Design review of a minibinder against a bacterial DNA breaking-rejoining protein

The target was a DNA breaking-rejoining protein from bacteria, possibly a single domain of it.

Target sequence: MTRLFLSLVAALLAANTVLADDIRTERVRFHKGASSATVEGRIRGYESVDYLLGAREGQLMNVSMATDNRSNYFNVIAPGKTNEAMFIGSISGNQFEGTLPASGDYKIRVYLMRNAARRDEAAKYRLEMIVN

Starting sequence of the 84-residue binder: DDKEIEKALLKALKEAEKKFGVKAKLSEKEIIEIFKKNGGDGVLFDVISKDGKTLKVYLEDLTLTKENKFDIYLLDKNKKVLAS

Backbone model:
């Protein structure tokens, strides 16, 4: 006999609402049978976007970004971290490859460096994400 | 304004050295000069841990407040993040 214990887990999704810090969140979905996705996006000034990418521990992730602004980078944030990056694009460049340390939603945070953001610069980018 | 940012940078350096138990190889003056050369966005430099390991610290100007504050990262020699 299965007891229906309605988990409160569904209510926790509302707690992920974007705060007033201009971080937008977008879920990345692979097409059926695909292991990669490409998104195009644009940010200006202090805007940033978190691309949520579900993955499992031990998988190999590749993320690369092409951009028209040399101050446009991405960071990779592991599940369970709010802002602590495991990969910092501003020091390592716009290409990440790594074996994943945990299962869950990874945040790929696209942003402009502070001086470019302060100048209200814009970036148009293409982000390719691969999970094997 | 520039002097306030440099003051905040040196404060962040001391916080990183204390928090991670490390010591910068470069002088404060050299770190400031690299920060300026990098356009004032951040500075990456070698540190020595208490057990003699060479690691790296990255101080990045915080992106989006009007405060002069820095994010502080400890990295291994290959720039893998160890702590922040």
């Amino acid at each position: 006999m299965t007891r229906l214990f309605l988990s409160l887990v569904a209510a926790l999704l509302a707690a992920n609402t974007v705060l007033a810090d201009d971080i937008r969140t977008e879920r990345v979905r692979f097409h059926k049978g695909a292991s990669s996705a490409t998104v195009e996006g644009r940010i200006r000034g202090y805007e940033s976007v978190d691309y949520l990418l579900g993955a499992r521990e031990g998988q190999l992730m590749n993320v690369s970004m092409a951009t028209d602004n040399r101050s446009n980078y991405f960071n990779v944030i592991a599940p369970g971290k709010t802002n602590e990056a495991m990969f910092i694009g501003s020091i390592s460049g716009n290409q990440f490859e790594g074996t994943l340390p945990a299962s869950g939603d990874y945040k790929i945070r696209v942003y402009l460096m502070r001086n470019a953001a302060r100048r209200d610069e814009a970036a148009k980018y293409r982000l390719e994400m691969i999970v094997n | 304004d520039d002097k306030e940012i440099e003051k905040a940078l040196l404060k962040a350096l001391k916080e990183a050295e204390k928090k991670f138990g490390v010591k910068a190889k470069l002088s404060e003056k050299e770190i400031i000069e690299i920060f300026k050369k990098n356009g004032g966005d951040g500075v990456l430099f070698d540190v020595i841990s208490k057990d003699g390991k060479t690691l790296k610290v990255y101080l990045e100007d915080l992106t989006l407040t009007k405060e002069n504050k820095f994010d502080i990262y400890l990295l291994d020699k290959n720039k893998k993040v160890l702590a922040s």

Nothing here was measured experimentally; all structures and binding effects are computational predictions.

The first round tested D41F, which on this prediction would make binding weaker than in the starting design. From a binder loop, D41 had rested against target M113 and N115 and hydrogen-bonded to the N115 backbone. Phenylalanine kept only the M113 contact, and binder K79 also lost its hydrogen bond to the backbone of target I91. The ring probably could not replace a small polar group next to N115.

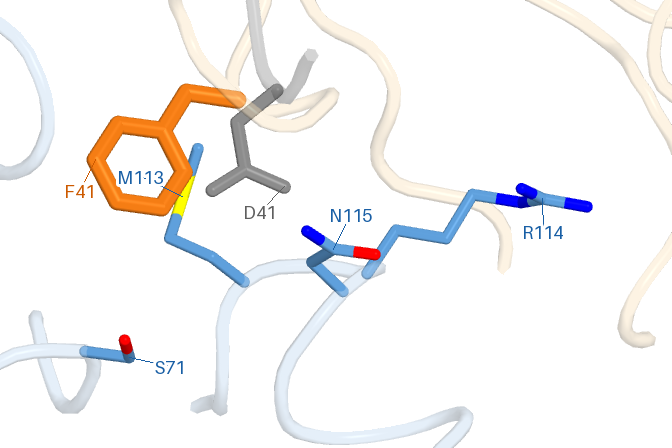
D41F near target M113, R114 and N115, with the old side chain in gray, the new one in orange and target residues in blue. Each close-up shows one of several predicted models, with close polar atoms joined by dashes; the text follows the consensus of the predictions, so the two can differ.

Round 2 tried Y58I, and the model indicated severely impaired binding. Y58, on the binder's third strand, had lain against target I88 and I91 while hydrogen-bonding to S90. With isoleucine, the binder could not be placed reliably on the target. A shorter, branched side chain lacks both the broad ring and the hydroxyl, and either loss may have mattered.

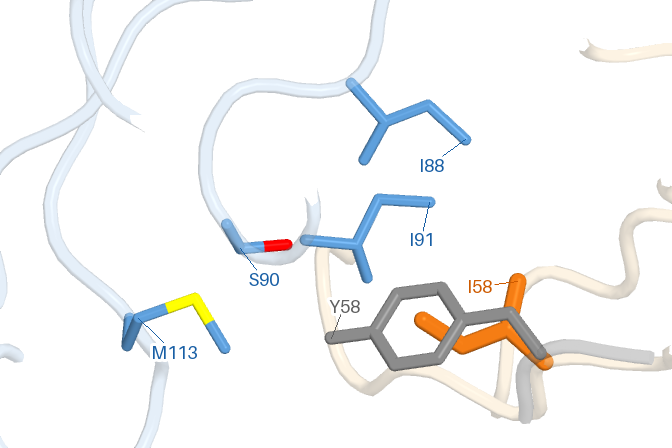
Y58I with target I88, S90, I91 and M113.

In round 3, K79I was harmful to predicted binding. The lysine, in a binder loop, had donated a hydrogen bond to the backbone of target I91, a helical residue. Isoleucine touched I91 but could not form that bond, which suggests that nonpolar contact alone was a poor exchange here. The starting design remained the current lead.

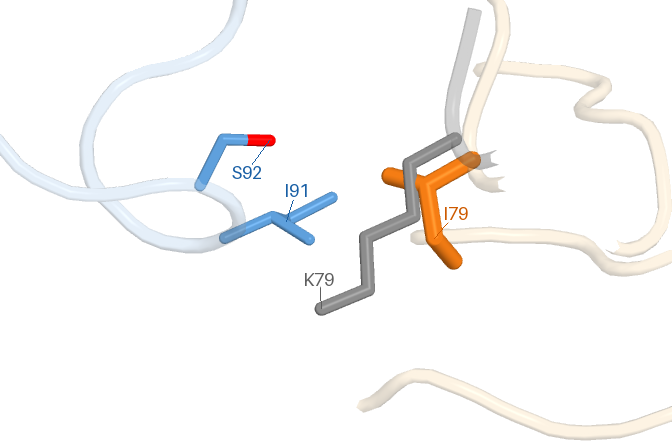
K79I beside target I91 and S92.

Modelling V81A in round 4 suggested much poorer binding. Binder V81 had nestled from a loop against M86 and I88, hydrophobic strand residues of the target. The alanine variant gave no dependable model of the complex. Trimming the valine to a methyl group presumably left this patch poorly covered.

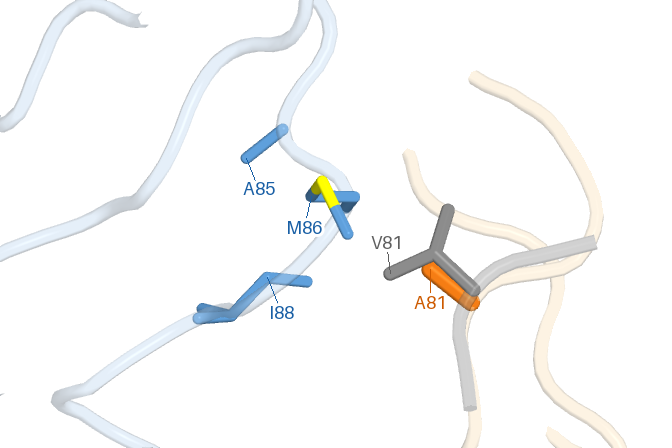
V81A with target A85, M86 and I88.

Round 5 introduced D41V, by the model's reckoning a weaker binder than the current lead. Like phenylalanine, valine retained target M113 and gave up N115. Elsewhere, binder E60 gained a hydrogen bond to target S90 and binder T63 met target Y46, while binder K79 traded its hydrogen bond to target I91 for simple contact. With two differently sized hydrophobic residues faring worse, the aspartate's polarity looked more important than its size.

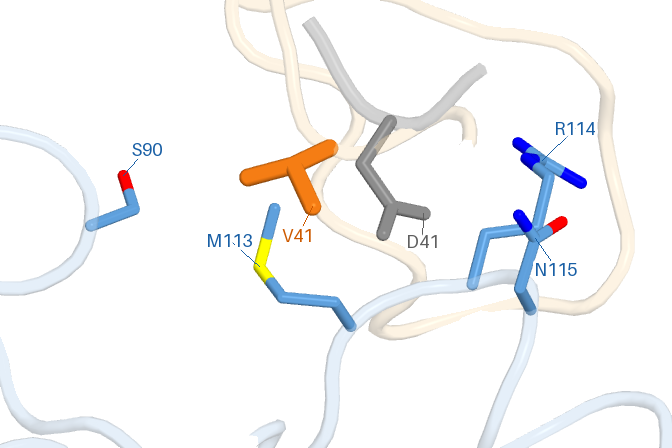
D41V among target S90, M113, R114 and N115.

In round 6 the binder was altered by L62D, and its predicted grip on the target tightened greatly. The loop leucine had made no lasting contact, whereas D62 formed a backbone hydrogen bond with target R114. Binder G40 gained a backbone hydrogen bond to target N115, binder E60 bonded to target S90, and binder T63 settled against target Y111. No salt bridge appeared at D62, so the benefit may have come from a better-seated loop. This variant became the current lead.

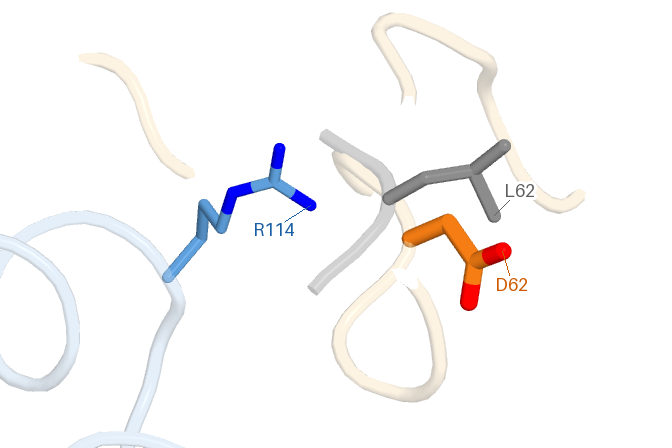
L62D next to target R114.

Round 7 added Y73F to that design, a substitution expected to make binding weaker. On the binder's fourth strand, Y73 had touched target A85 and I88. Phenylalanine reached only I88, and the hydrogen bond from binder K79 to the target I91 backbone disappeared. Since only the hydroxyl was removed, it probably helped to position the ring beside the target loop bearing A85. The tyrosine was kept.

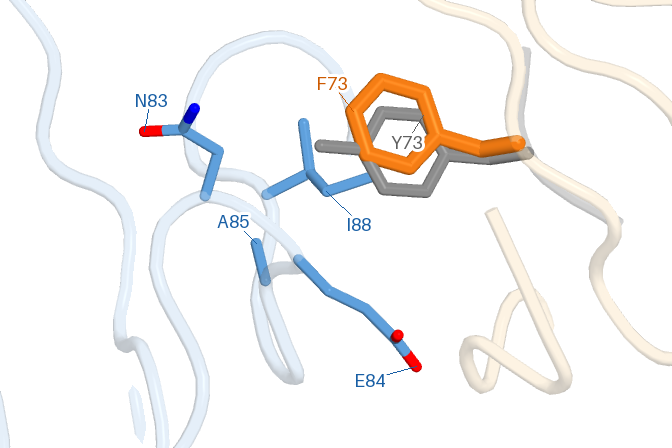
Y73F with target N83, E84, A85 and I88.

For G39L, in round 8, the prediction was heavily impaired binding. Binder G39, in a loop, had made a backbone hydrogen bond with target N115. Leucine preserved it and added side-chain contact with N115, but binder G40 and D41 each lost a hydrogen bond to that residue, and binder E60 came away from target M113. The added bulk, or the loss of glycine's backbone freedom, probably disturbed the loop.

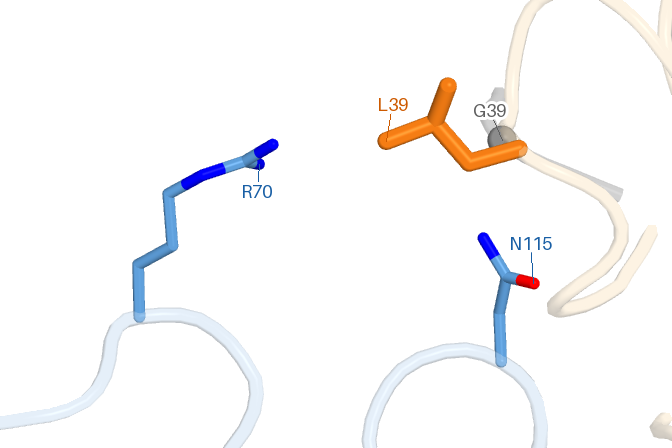
G39L near target R70 and N115.

Round 9 tested S84A, which was beneficial for modelled binding. The serine at the binder's C-terminus had both touched and hydrogen-bonded to E84 in a target loop. Alanine kept the contact without the bond. That bond may have been worth little in competition with water, but the contacts did not explain the gain. S84A was carried forward with L62D in the current lead.

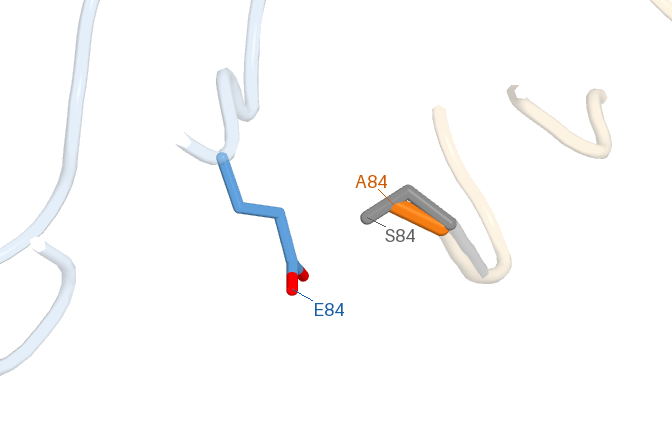
Binder substitution S84A beside target E84.

Round 10 applied G39L to the updated lead, and the calculation again suggested far poorer binding. The backbone hydrogen bond from binder position 39 to target N115 survived, this time without added side-chain contact. Binder G40 lost its bond to N115, and binder E60 lost both target S90 and M113. In both backgrounds, leucine appeared to cost interactions at other binder positions.

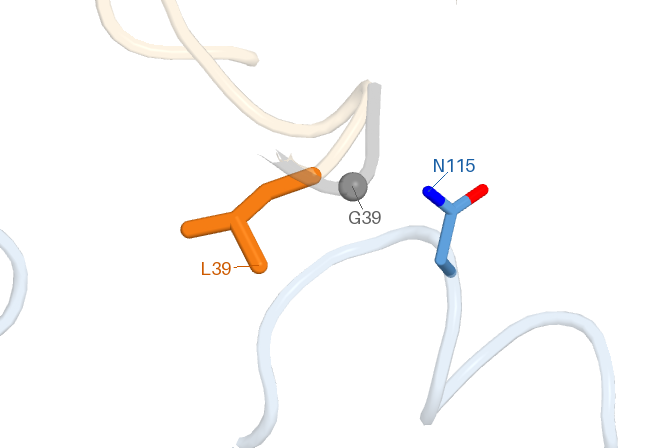
G39L alongside target N115.

The K66Y variant of round 11 was computed to be a weaker binder than the current lead. Binder K66 had leaned from its loop against target Y46. Tyrosine maintained this and added a backbone hydrogen bond with target R114, but binder E60 lost its bond to target S90 and binder K79 lost close contact with target I91. The stiffer ring may have shifted the binder enough to outweigh the local gain, and the lysine stayed.

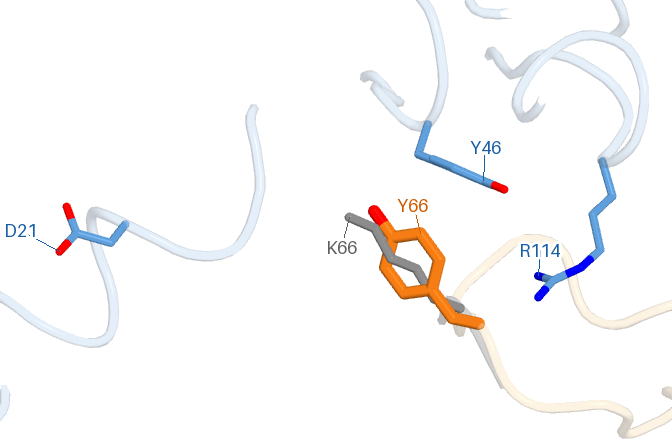
K66Y with target D21, Y46 and R114.

Round 12 changed the binder by D61L, which strengthened its predicted hold on the target. D61, on the third strand, had lain against target R114 and formed salt bridges with R114 and R118. Leucine gave up the bridges but stayed against R114, while binder K66 and E67 gained backbone hydrogen bonds with that arginine. Arginine has a nonpolar stretch that suits leucine, and exposed salt bridges often contribute little, so a better fit around R114 was a plausible cause. D61L joined L62D/S84A in the current lead.

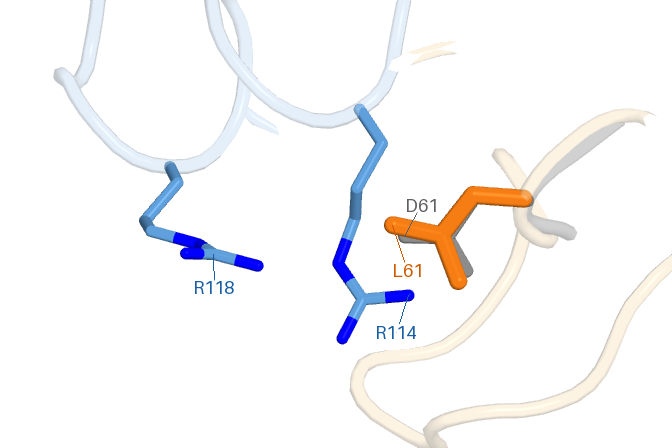
D61L beside target R114 and R118.

Round 13 tried D62N, which on this prediction would leave binding about the same. Asparagine in this binder loop made the same backbone hydrogen bond with target R114 as aspartate. This implied that the earlier gain at position 62 owed more to a small polar residue replacing leucine than to negative charge. The current lead retained D62.

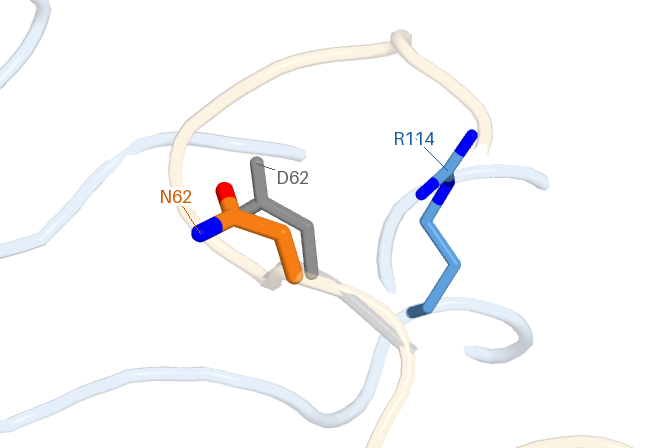
D62N next to target R114.

For L64M, in round 14, the model returned essentially unaltered binding. Binder L64 had reached from its loop to target I23, N83 and R109. Methionine kept I23 and exchanged the others for target S48, while binder T65 gained a backbone hydrogen bond with target R114. The site seemed to accommodate either hydrophobic side chain, and the substitution was not adopted.

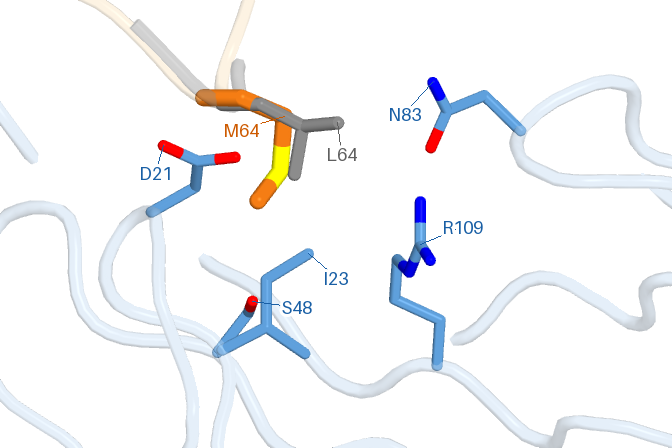
L64M among target D21, I23, S48, N83 and R109.

In round 15, N68E was of little consequence for predicted binding. The asparagine, in a binder loop, had hydrogen-bonded to target R114, and glutamate formed salt bridges with target R114 and R118 instead. As at positions 61 and 62, negative charge near these arginines offered no evident advantage, perhaps because pairing charges requires shedding water. N68 was retained.

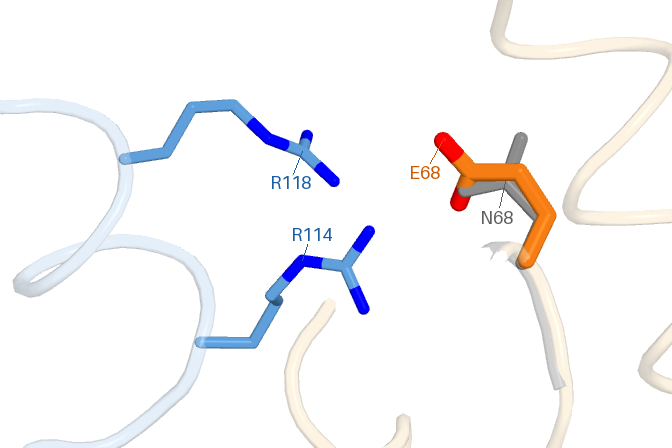
N68E with target R114 and R118.

Modelling G40A in round 16 suggested practically unchanged binding. Alanine preserved the backbone hydrogen bond that binder G40 had made with target N115. The loop apparently had room for a methyl group here, although this did not establish whether it could take anything as large as the leucine tried at position 39. The current lead kept its glycine.

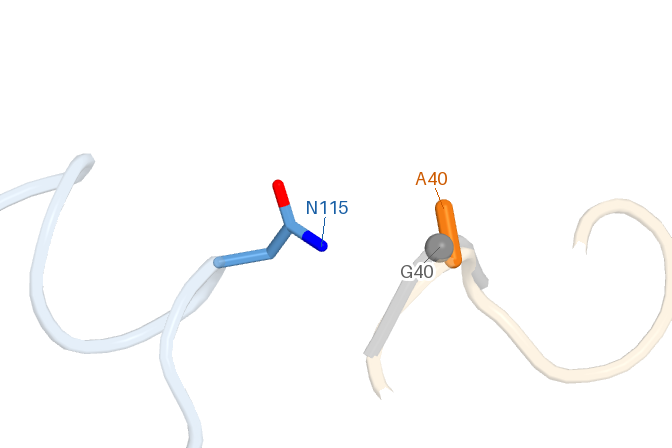
G40A beside target N115.

Round 17 tested D51N, by the model's reckoning about as good a binder as the current lead. Neither aspartate nor asparagine at this binder loop position made persistent contact with the target. Removing a charge away from the interface would be expected to matter little, and the substitution was not carried forward.

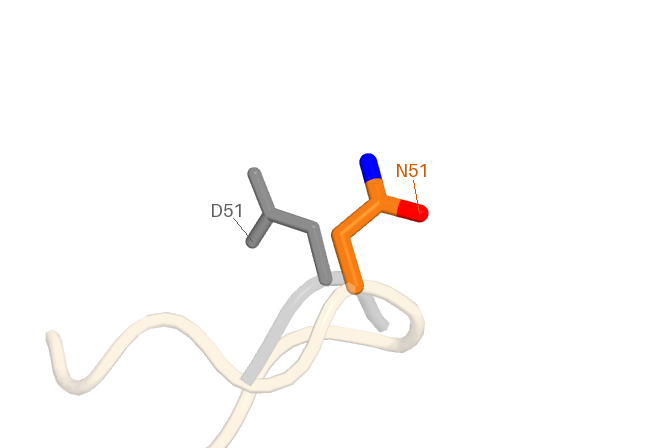
D51N, with no target residue close enough to be drawn.

The best design overall was D61L/L62D/S84A, from round 12. It was predicted to bind far better than the starting design, and its interface was modelled with confidence.

Final binder sequence: DDKEIEKALLKALKEAEKKFGVKAKLSEKEIIEIFKKNGGDGVLFDVISKDGKTLKVYLELDTLTKENKFDIYLLDKNKKVLAA

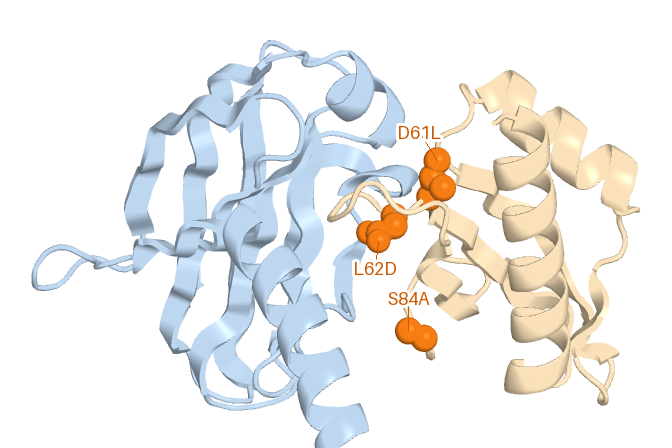
The whole final complex, with the target in pale blue, the binder in pale orange and side chains that differ from the start as orange spheres.

The predictions favor a binder that covers the target's hydrophobic M86, I88 and I91 while satisfying the polar groups around them. That meant tyrosine at binder position 58, which also bonded to target S90, and valine at 81; smaller replacements at either were very costly. Tyrosine was also preferred at binder position 73, where it bonded to the target A85 backbone in the final model, as was lysine at 79, which bonded to the target I91 backbone. At binder position 84, alanine was favored over serine.

Around target M113, R114 and N115, the predictions favor loops that can make backbone hydrogen bonds. The preferred binder residues were glycine at 39, glycine or alanine at 40, aspartate at 41, leucine at 61, and aspartate or asparagine at 62. Binder E60 linked target S90 and M113, though it was never varied. Nearby, leucine or methionine at binder position 64 suited target I23, and lysine at 66 was preferred to tyrosine against target Y46.

On these predictions, the changes to avoid are leucine at binder position 39 or 62, hydrophobic replacements for binder D41 or K79, and loss of the binder Y73 hydroxyl. Salt bridges to target R114 and R118 brought no computed advantage over the neutral residues tried, and a new local contact was a poor guide when hydrogen bonds were lost elsewhere.